# Side-chain edits to an antibody against a bacterial ATP synthase delta/epsilon protein

The target was a bacterial ATP synthase F1 complex delta/epsilon subunit N-terminal domain-containing protein: MIIKLVLPYRTILDQPVDKISAPGTEGHFQVLPRHIDVVWSLQPGIMTLTSDNLETYYAIQRGTLVKEGDTVYVSTLQAVKGESLEKLHQTLSENYQQQDEREKKANDVLVKLETDTIRRFMEIES

The starting design was an antibody Fv with heavy and light variable domains: VH: QVQLVQSGAEVKKPGASVKVSCKAFGYTFTDYHMHWVRQAPGQGLEWVGWIDLGNGQTRYAQKFQGRVTMTRDTSISTAYMELSRLRSDDTAVYYCARQGIEQSTGMDSWGQGTMVTVSS VL: DIQMTQSPSSVSASVGDRVTIACQASQYISSFLNWYQQRPGKAPQLLIYKASNLQSGVPSRFSGSGSGTDFTLTINSLQPEDFATYYCQQSYSRRLTFGGGTKLEIK

Here is the predicted structure of the unmutated complex.
């Protein structure tokens, strides 16, 4: 299976991959080589790529995942490769704070993301 | 302009270890993989392994598994390859070469090579 | 591991000739195949990436083709500077492998 990670104006990934875990608007989902062809809407979150038992992590923004045969196109407004899952959660929290701090403050103790490590919103200060 | 500068030639005895350095200039070090490729005298190119300079993940060719360690120091933009339990057939020029995030980009910049000689 | 077989192992040619070098993978590698040129005593240089894409600064007389398992490098109208050793290399696997090389010599 091949992933192509596409930003406005350029492709930043074009490589083999064994599994993709992506943040869909209705929840996280996984794509394997034998998965049927699909189109899914993506929300901001962490995409995990697995190849040869190595995981790499990307913080992605809103976008679309399209599987067509053996190729998966992931189109998103922004993507950042992380050193670790923990650092990417911090990056996502900072991005959300920049967008709307009033709404973030109201939700920062109550947001229960699927991963409990994201409750660090309150730690993000300018 | 991109440049990779390797440490100088080394002469070692069998059973010793060698650590070769590769300092990078002219690009964002952590956005790339660093490969190590060796070439014995009169022989072809042999891939040793790679390190993801951003996250430190590595993959080694099977014949070097357990004898090679690749590391990096991001504060000085330097990659390292250490080969242990040296044998005479490890005598080769060792190159570092960078590759972009995409596996499809190839090794687009190479160091000058480091000659490692293993003799008794 | 994916084995890469180059043929021929050496070739003699004259300036102005057209030369074709073959590379075969032991299994499917899509188009994740690169070509390198190495002059004696020098580091290798990337010529072609992803089977057919010319690296920046490489003359247009070089071209690559193929997909799957069979790939070719073609040099049209050989120049004196083209006499070197050429290597294919697959990047489909996380463990990369090189072909054995093809030495291009002046006739």
């Amino acid at each position: 299976m091949i992933i192509k990670l596409v930003l406005p104006y350029r492709t930043i990934l074009d490589q083999p991959v064994d599994k993709i875990s992506a943040p869909g608007t209705e929840g996280h989902f996984q794509v394997l080589p034998r998965h049927i062809d699909v189109v899914w809407s993506l929300q901001p979150g962490i995409m995990t790529l697995t190849s040869d038992n190595l995981e790499t992590y990307y913080a992605i923004q809103r976008g679309t995942l399209v599987k067509e045969g053996d190729t998966v196109y992931v189109s998103t407004l922004q993507a950042v490769k992380g050193e670790s899952l923990e650092k990417l959660h911090q990056t996502l929290s900072e991005n959300y704070q920049q967008q709307d701090e009033r709404e973030k403050k109201a939700n920062d103790v109550l947001v229960k993301l699927e991963t409990d490590t994201i409750r660090r919103f309150m730690e993000i200060e300018s | 302009q991109v440049q990779l500068v390797q440490s100088g030639a080394e002469v070692k005895k069998p059973g010793a270890s060698v650590k070769v350095s590769c300092k990078a200039f002219g690009y964002t070090f952590t956005d790339y993989h660093m490969h190590w490729v060796r070439q014995a005298p009169g022989q072809g190119l042999e891939w040793v392994g790679w390190i993801d300079l951003g996250n430190g993940q590595t993959r080694y060719a099977q014949k070097f598994q357990g004898r090679v360690t690749m590391t990096r120091d991001t504060s000085i933009s330097t990659a390292y390859m250490e080969l242990s339990r040296l044998r005479s057939d490890d005598t080769a020029v060792y190159y570092c070469a960078r590759q972009g995030i995409e596996q499809s980009t190839g090794m687009d910049s190479w160091g000058q090579g480091t000659m490692v000689t293993v003799s008794s | 591991d994916i084995q890469m077989t180059q043929s021929p192992s050496s070739v003699s040619a004259s300036v102005g000739d057209r030369v074709t070098i073959a590379c075969q993978a032991s299994q499917y590698i899509s188009s994740f195949l690169n070509w390198y040129q190495q002059r004696p005593g020098k580091a290798p240089q990337l010529l072609i990436y992803k089977a057919s894409n010319l690296q920046s600064g490489v003359p247009s007389r070089f071209s690559g083709s193929g997909s799957g398992t069979d790939f070719t490098l073609t040099i049209n109208s050989l120049q004196p500077e083209d006499f070197a050793t050429y290597y294919c290399q697959q990047s489909y696997s996380r463990r990369l492998t090189f072909g054995g090389g093809t030495k291009l010599e002046i006739k």

The site comprised target strand residues I2, I12 to P16, S51, L54 to T56 and K81, with loop residues D52, N53, G82 and E83. Heavy CDR-H3 and much of the light chain's contact surface faced target I12 to P16. Heavy CDR-H2 spanned the regions around target L54 and K81, while light R94 met target S51 and D52. Numbering is sequential along each chain and follows no antibody scheme.

All structures and outcomes here were computed, and none has been tested experimentally.

Round 1. Heavy E102D, in CDR-H3, came out ahead of the start in the prediction and became the working design. The glutamate had rested against target I12 and L13. The aspartate lay against target L13 and D14 and formed a hydrogen bond to the D14 backbone. Since the charge was unchanged, the shorter side chain probably placed its polar end better against this strand.

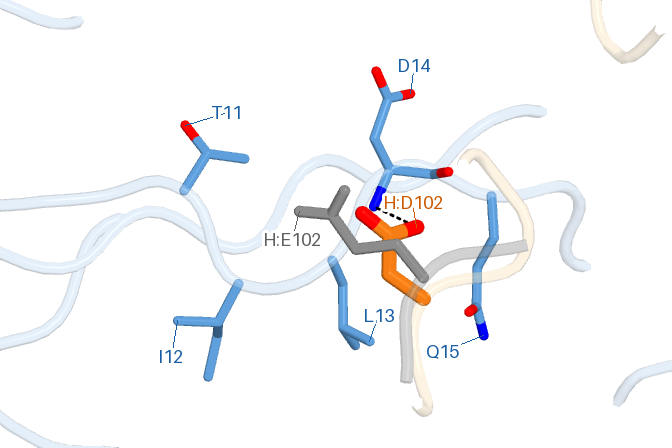
Heavy E102D is shown with the old side chain in gray, the new one in orange and target T11 to Q15 in blue. Each close-up shows one of several predicted models, with close polar atoms joined by dashes; the discussion ignores those that don't recur across predictions.

Round 2. Heavy G54L, in CDR-H2, was predicted to be helpful and was carried forward. Glycine, which has no side chain, had only grazed target E83, whereas leucine lay across target K81, G82 and E83. Lysine and glutamate have nonpolar stems beneath their charged tips, which may explain why a hydrophobic residue suited this patch.

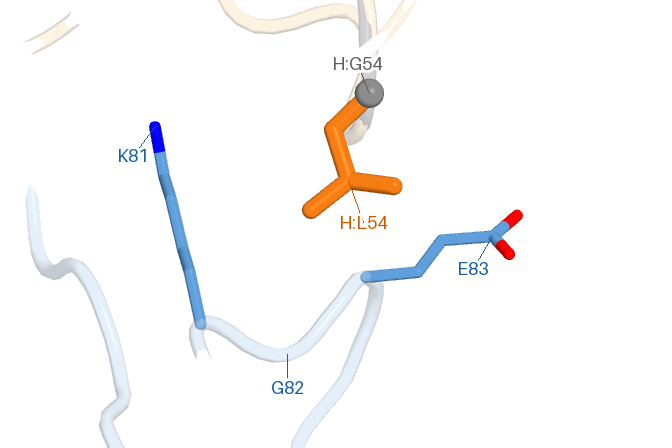
Heavy G54L is shown beside target K81, G82 and E83.

Round 3. Heavy L54V was inferior to the working design by the score, so leucine stayed. Valine still touched target K81 and E83 but missed G82, and heavy I101 lost its contact with target K81. Being shorter and branched nearer the backbone, valine probably covered the patch less well.

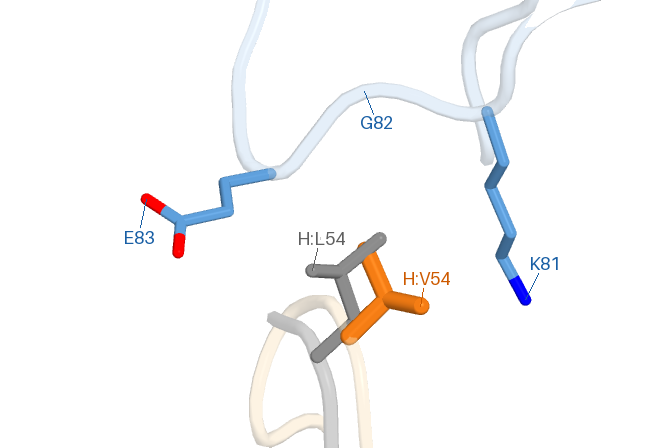
Target K81, G82 and E83 accompany heavy L54V in close-up.

Round 4. Heavy S104A, in CDR-H3, was predicted to be harmless but brought no clear gain, and serine was kept. Both residues sat against target D14 and made a backbone-to-backbone hydrogen bond with it. With alanine, heavy Q103 also reached target P16. A bond between main chains needs no hydroxyl, which likely explains the tolerance.

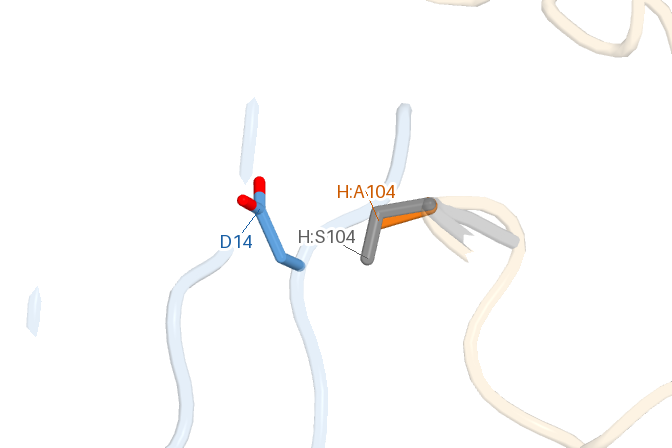
Heavy S104A appears next to target D14.

Round 5. With heavy Q103Y, also in CDR-H3, predicted binding was about the same, and the edit was set aside. Tyrosine leaned on target Q15 as glutamine had, so the ring found no new partner. Heavy D102, which by now touched target I12 in the working design, lost that contact at no evident cost.

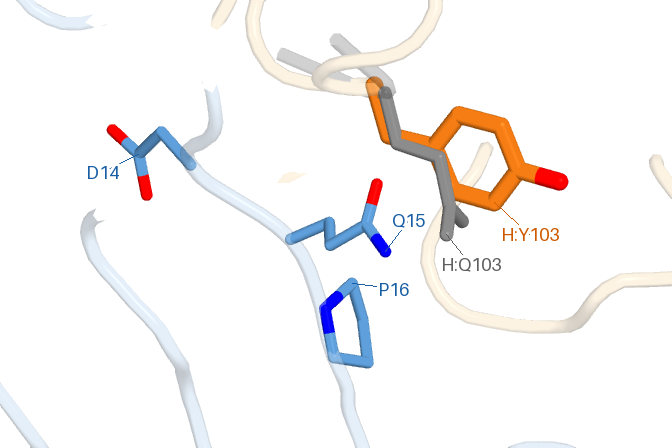
Heavy Q103Y is drawn with target D14, Q15 and P16.

Round 6. Light F32Y, in CDR-L1, came out level in the prediction and was not adopted. Either ring nestled against target I2, D14, Q15 and P16, and tyrosine added a hydrogen bond to D14. A new hydrogen bond often just replaces one with water, which could be why this one gave no advantage.

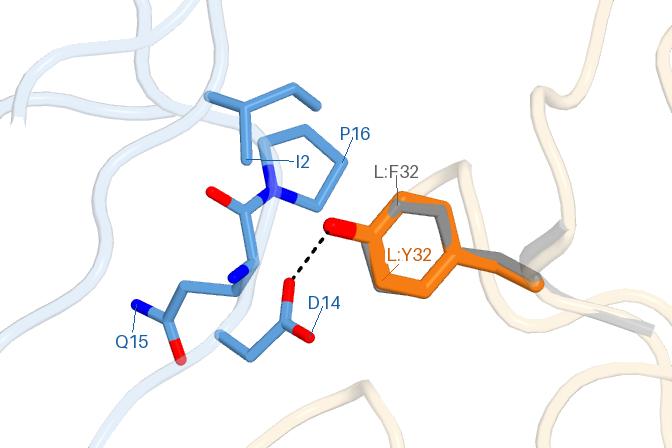
Light F32Y is shown among target I2, D14, Q15 and P16.

Round 7. Heavy D52E, in CDR-H2, was predicted to be severely damaging, and aspartate remained. Both acids formed a salt bridge with target K81, but the surroundings changed: heavy Q57 parted from target L54, heavy I101 from target L13, and heavy D102 from target I12. Fitting a longer side chain into the same bridge may have shifted the antibody enough to loosen two loops.

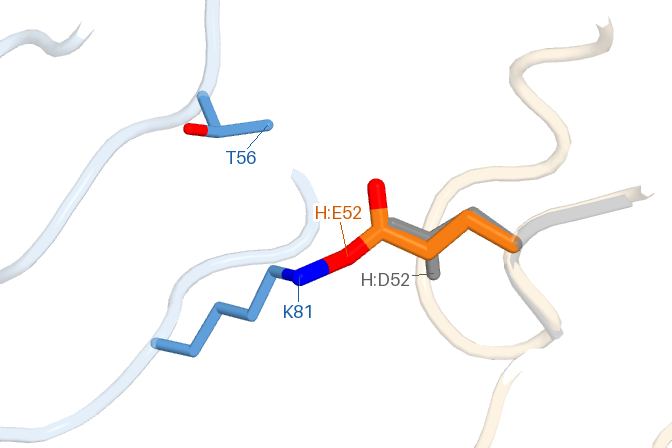
Heavy D52E appears with target T56 and K81.

Round 8. Heavy I101M, in CDR-H3, was predicted to be tolerated, finishing about even with the working design, which kept isoleucine. Methionine preserved the contacts with target L13 and K81 and also reached target Y58. The cost of ordering a more flexible side chain may have offset the added contact.

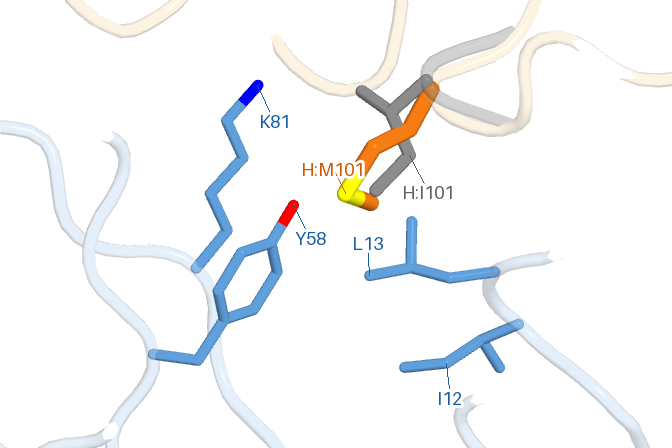
Heavy I101M is drawn alongside target I12, L13, Y58 and K81.

Round 9. Heavy Q57M, in CDR-H2, weakened predicted binding and was dropped. Glutamine had both touched target L54 and hydrogen-bonded to the backbone of target E55. Methionine, similar in size but lacking the amide, kept only the L54 contact. The missing hydrogen bond was the likeliest cause.

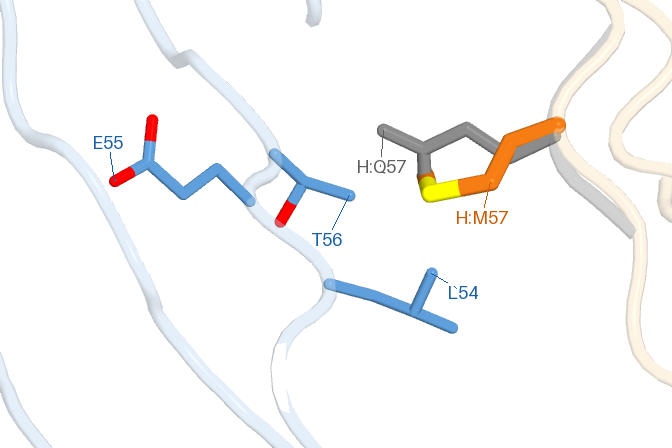
Heavy Q57M is shown near target L54, E55 and T56.

Round 10. Heavy R59H, in CDR-H2, came out behind in the prediction, so arginine stayed. Arginine had held target D52 through a salt bridge and a hydrogen bond to its backbone, while lying against target L54. Histidine retained only the L54 contact, and heavy W50 and Q57 both lost theirs with that residue. Although light R94 settled against target S51, this apparently could not make up for a shorter, mostly neutral side chain.

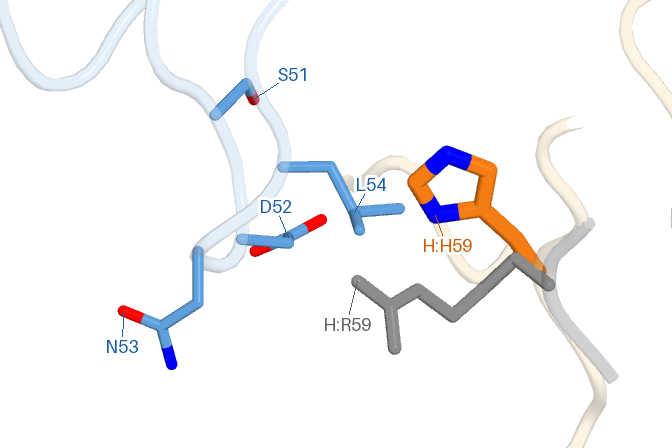
Heavy R59H is seen with target S51, D52, N53 and L54.

Round 11. Heavy D102S, in CDR-H3, was superior by the score and entered the working design. Aspartate had been resting against target I12, L13 and D14; serine kept just the L13 contact and the hydrogen bond to the D14 backbone. Meanwhile, heavy Q103 gained contact with target P16, and heavy I101 lost touch with target K81. The progression from glutamate through aspartate to serine suggested that a small polar group fitted best, and removing a negative charge near target D14 may also have helped.

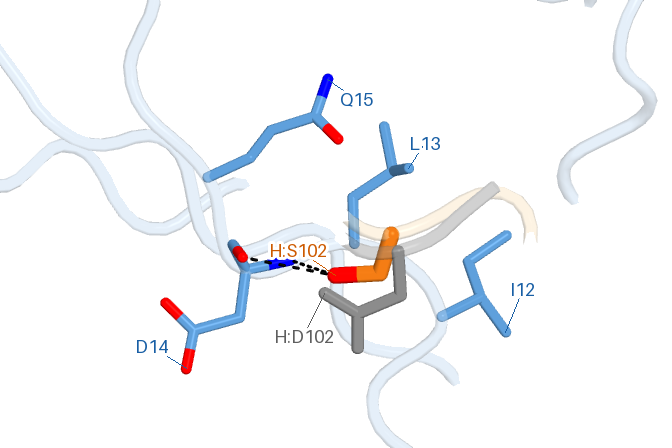
Heavy D102S is drawn against target I12 to Q15.

Round 12. Heavy L54H, in CDR-H2, was predicted to be harmful and was not kept. Histidine met target K81, G82 and E83 just as leucine had, so the contacts did not explain the result. A flat, polar ring may simply have matched this surface less well than an aliphatic side chain.

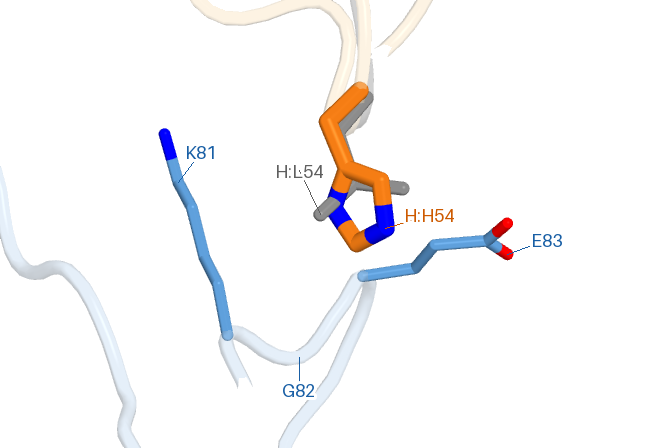
Heavy L54H appears beside target K81, G82 and E83.

Round 13. Heavy L54G, a return to the starting residue, made predicted binding weaker, and leucine was retained. Coverage of target K81, G82 and E83 shrank to a glancing touch on E83, although heavy I101 regained target K81. Leucine's packing thus appeared to matter whether heavy position 102 held aspartate or serine.

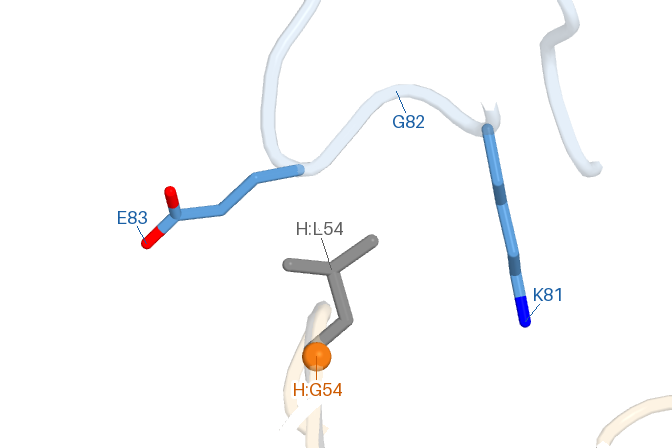
Target K81, G82 and E83 are shown with heavy L54G.

Round 14. Heavy D52Y, in CDR-H2, fell far behind in the prediction and was discarded. Aspartate had paired with target K81, but the tyrosine variant could not be placed reliably on the target, leaving its contacts unknown. Lost charge and added bulk were both plausible causes. Together with round 7, this suggested that the position needed a short acid.

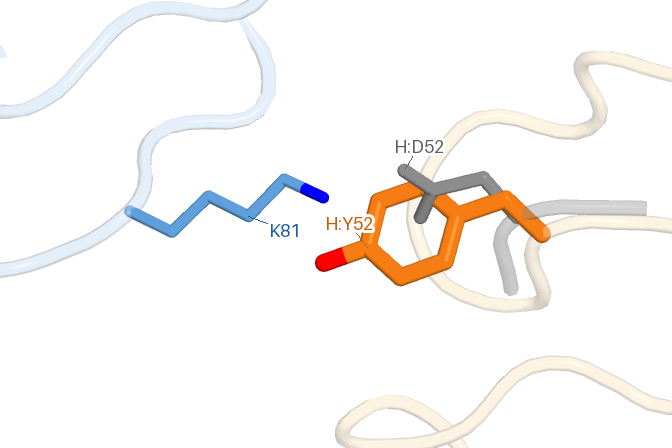
Heavy D52Y is drawn with target K81.

Round 15. Heavy R59F, in CDR-H2, was inferior by the score, leaving the working design unchanged. Phenylalanine touched target D52 and L54 but could form neither arginine's salt bridge nor its hydrogen bond. Heavy W50 and Q57 again lost target L54, while light R94 gained contact with it and gave up its hydrogen bond to target S51. Both replacements suggested that arginine's hold on target D52 also kept neighbouring antibody residues in place.

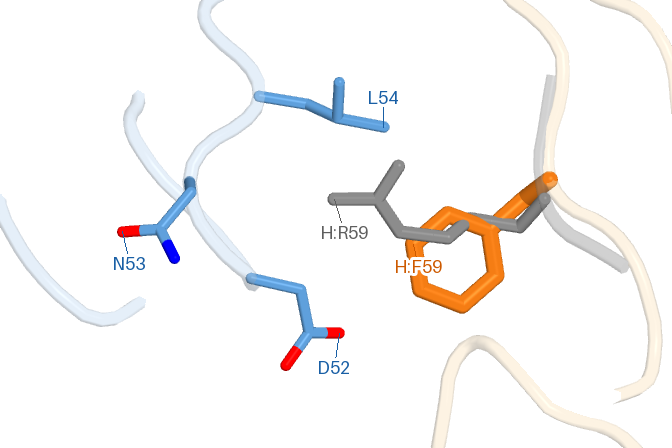
Heavy R59F is shown next to target D52, N53 and L54.

Round 16. Light Y92R, in CDR-L3, was predicted to be damaging, and tyrosine was kept. Both side chains lay against target P16, and heavy S104 even gained a hydrogen bond to the backbone of target D14, so the contacts alone did not account for the decline. Aromatic rings stack well on proline, and arginine may have been a poor substitute for that flat face.

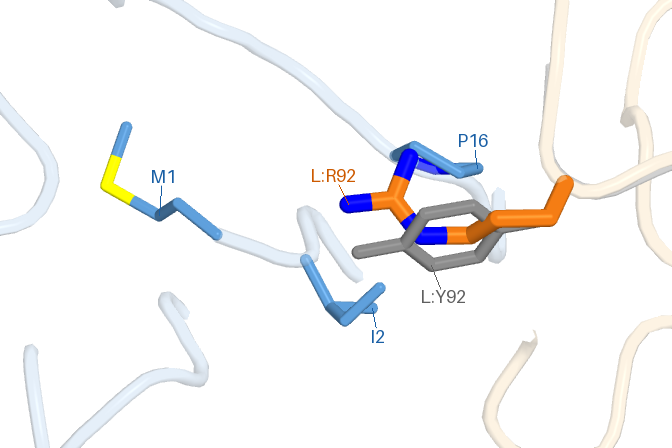
Light Y92R appears with target M1, I2 and P16.

The best design overall was the working design from round 11, carrying heavy G54L+E102S relative to the start. It came out far ahead of the start in the prediction, and its interface was modelled with confidence.

Its sequence was: VH: QVQLVQSGAEVKKPGASVKVSCKAFGYTFTDYHMHWVRQAPGQGLEWVGWIDLLNGQTRYAQKFQGRVTMTRDTSISTAYMELSRLRSDDTAVYYCARQGISQSTGMDSWGQGTMVTVSS VL: DIQMTQSPSSVSASVGDRVTIACQASQYISSFLNWYQQRPGKAPQLLIYKASNLQSGVPSRFSGSGSGTDFTLTINSLQPEDFATYYCQQSYSRRLTFGGGTKLEIK

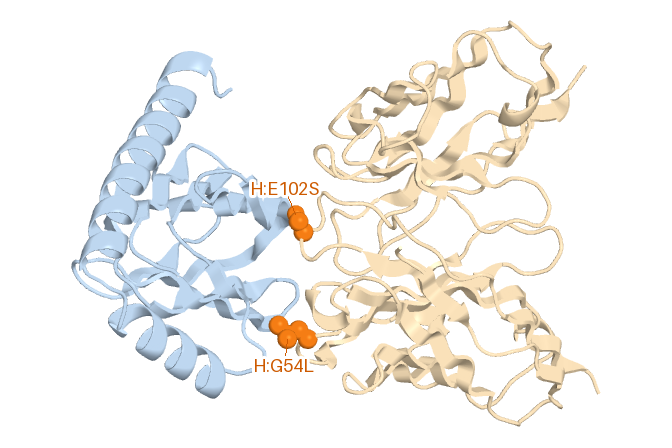
The whole final complex is shown with the target in pale blue, the antibody in pale orange and the side chains of heavy G54L+E102S as orange spheres.

Against this target, the predictions favored a closely fitted CDR-H2: a short acid at heavy 52 for target K81, leucine at heavy 54 across target K81 to E83, an amide at heavy 57 for the backbone of target E55, and arginine at heavy 59 for target D52. Along target L13 to P16, they favored a small, neutral, polar residue at heavy 102 and tyrosine over arginine at light 92. Heavy 101, 103 and 104 and light 32 each accepted the one alternative tried, without benefit. Heavy W50, light K50 and light R94 also touched the target but were never varied.

The predictions argued most strongly against a longer or bulkier residue at heavy 52. They also disfavored shrinking heavy 54 or making it polar, and giving up the polar bonds of heavy 57 and 59 for packing alone. Side-chain length and chemistry appeared to matter more than simply touching more of the target.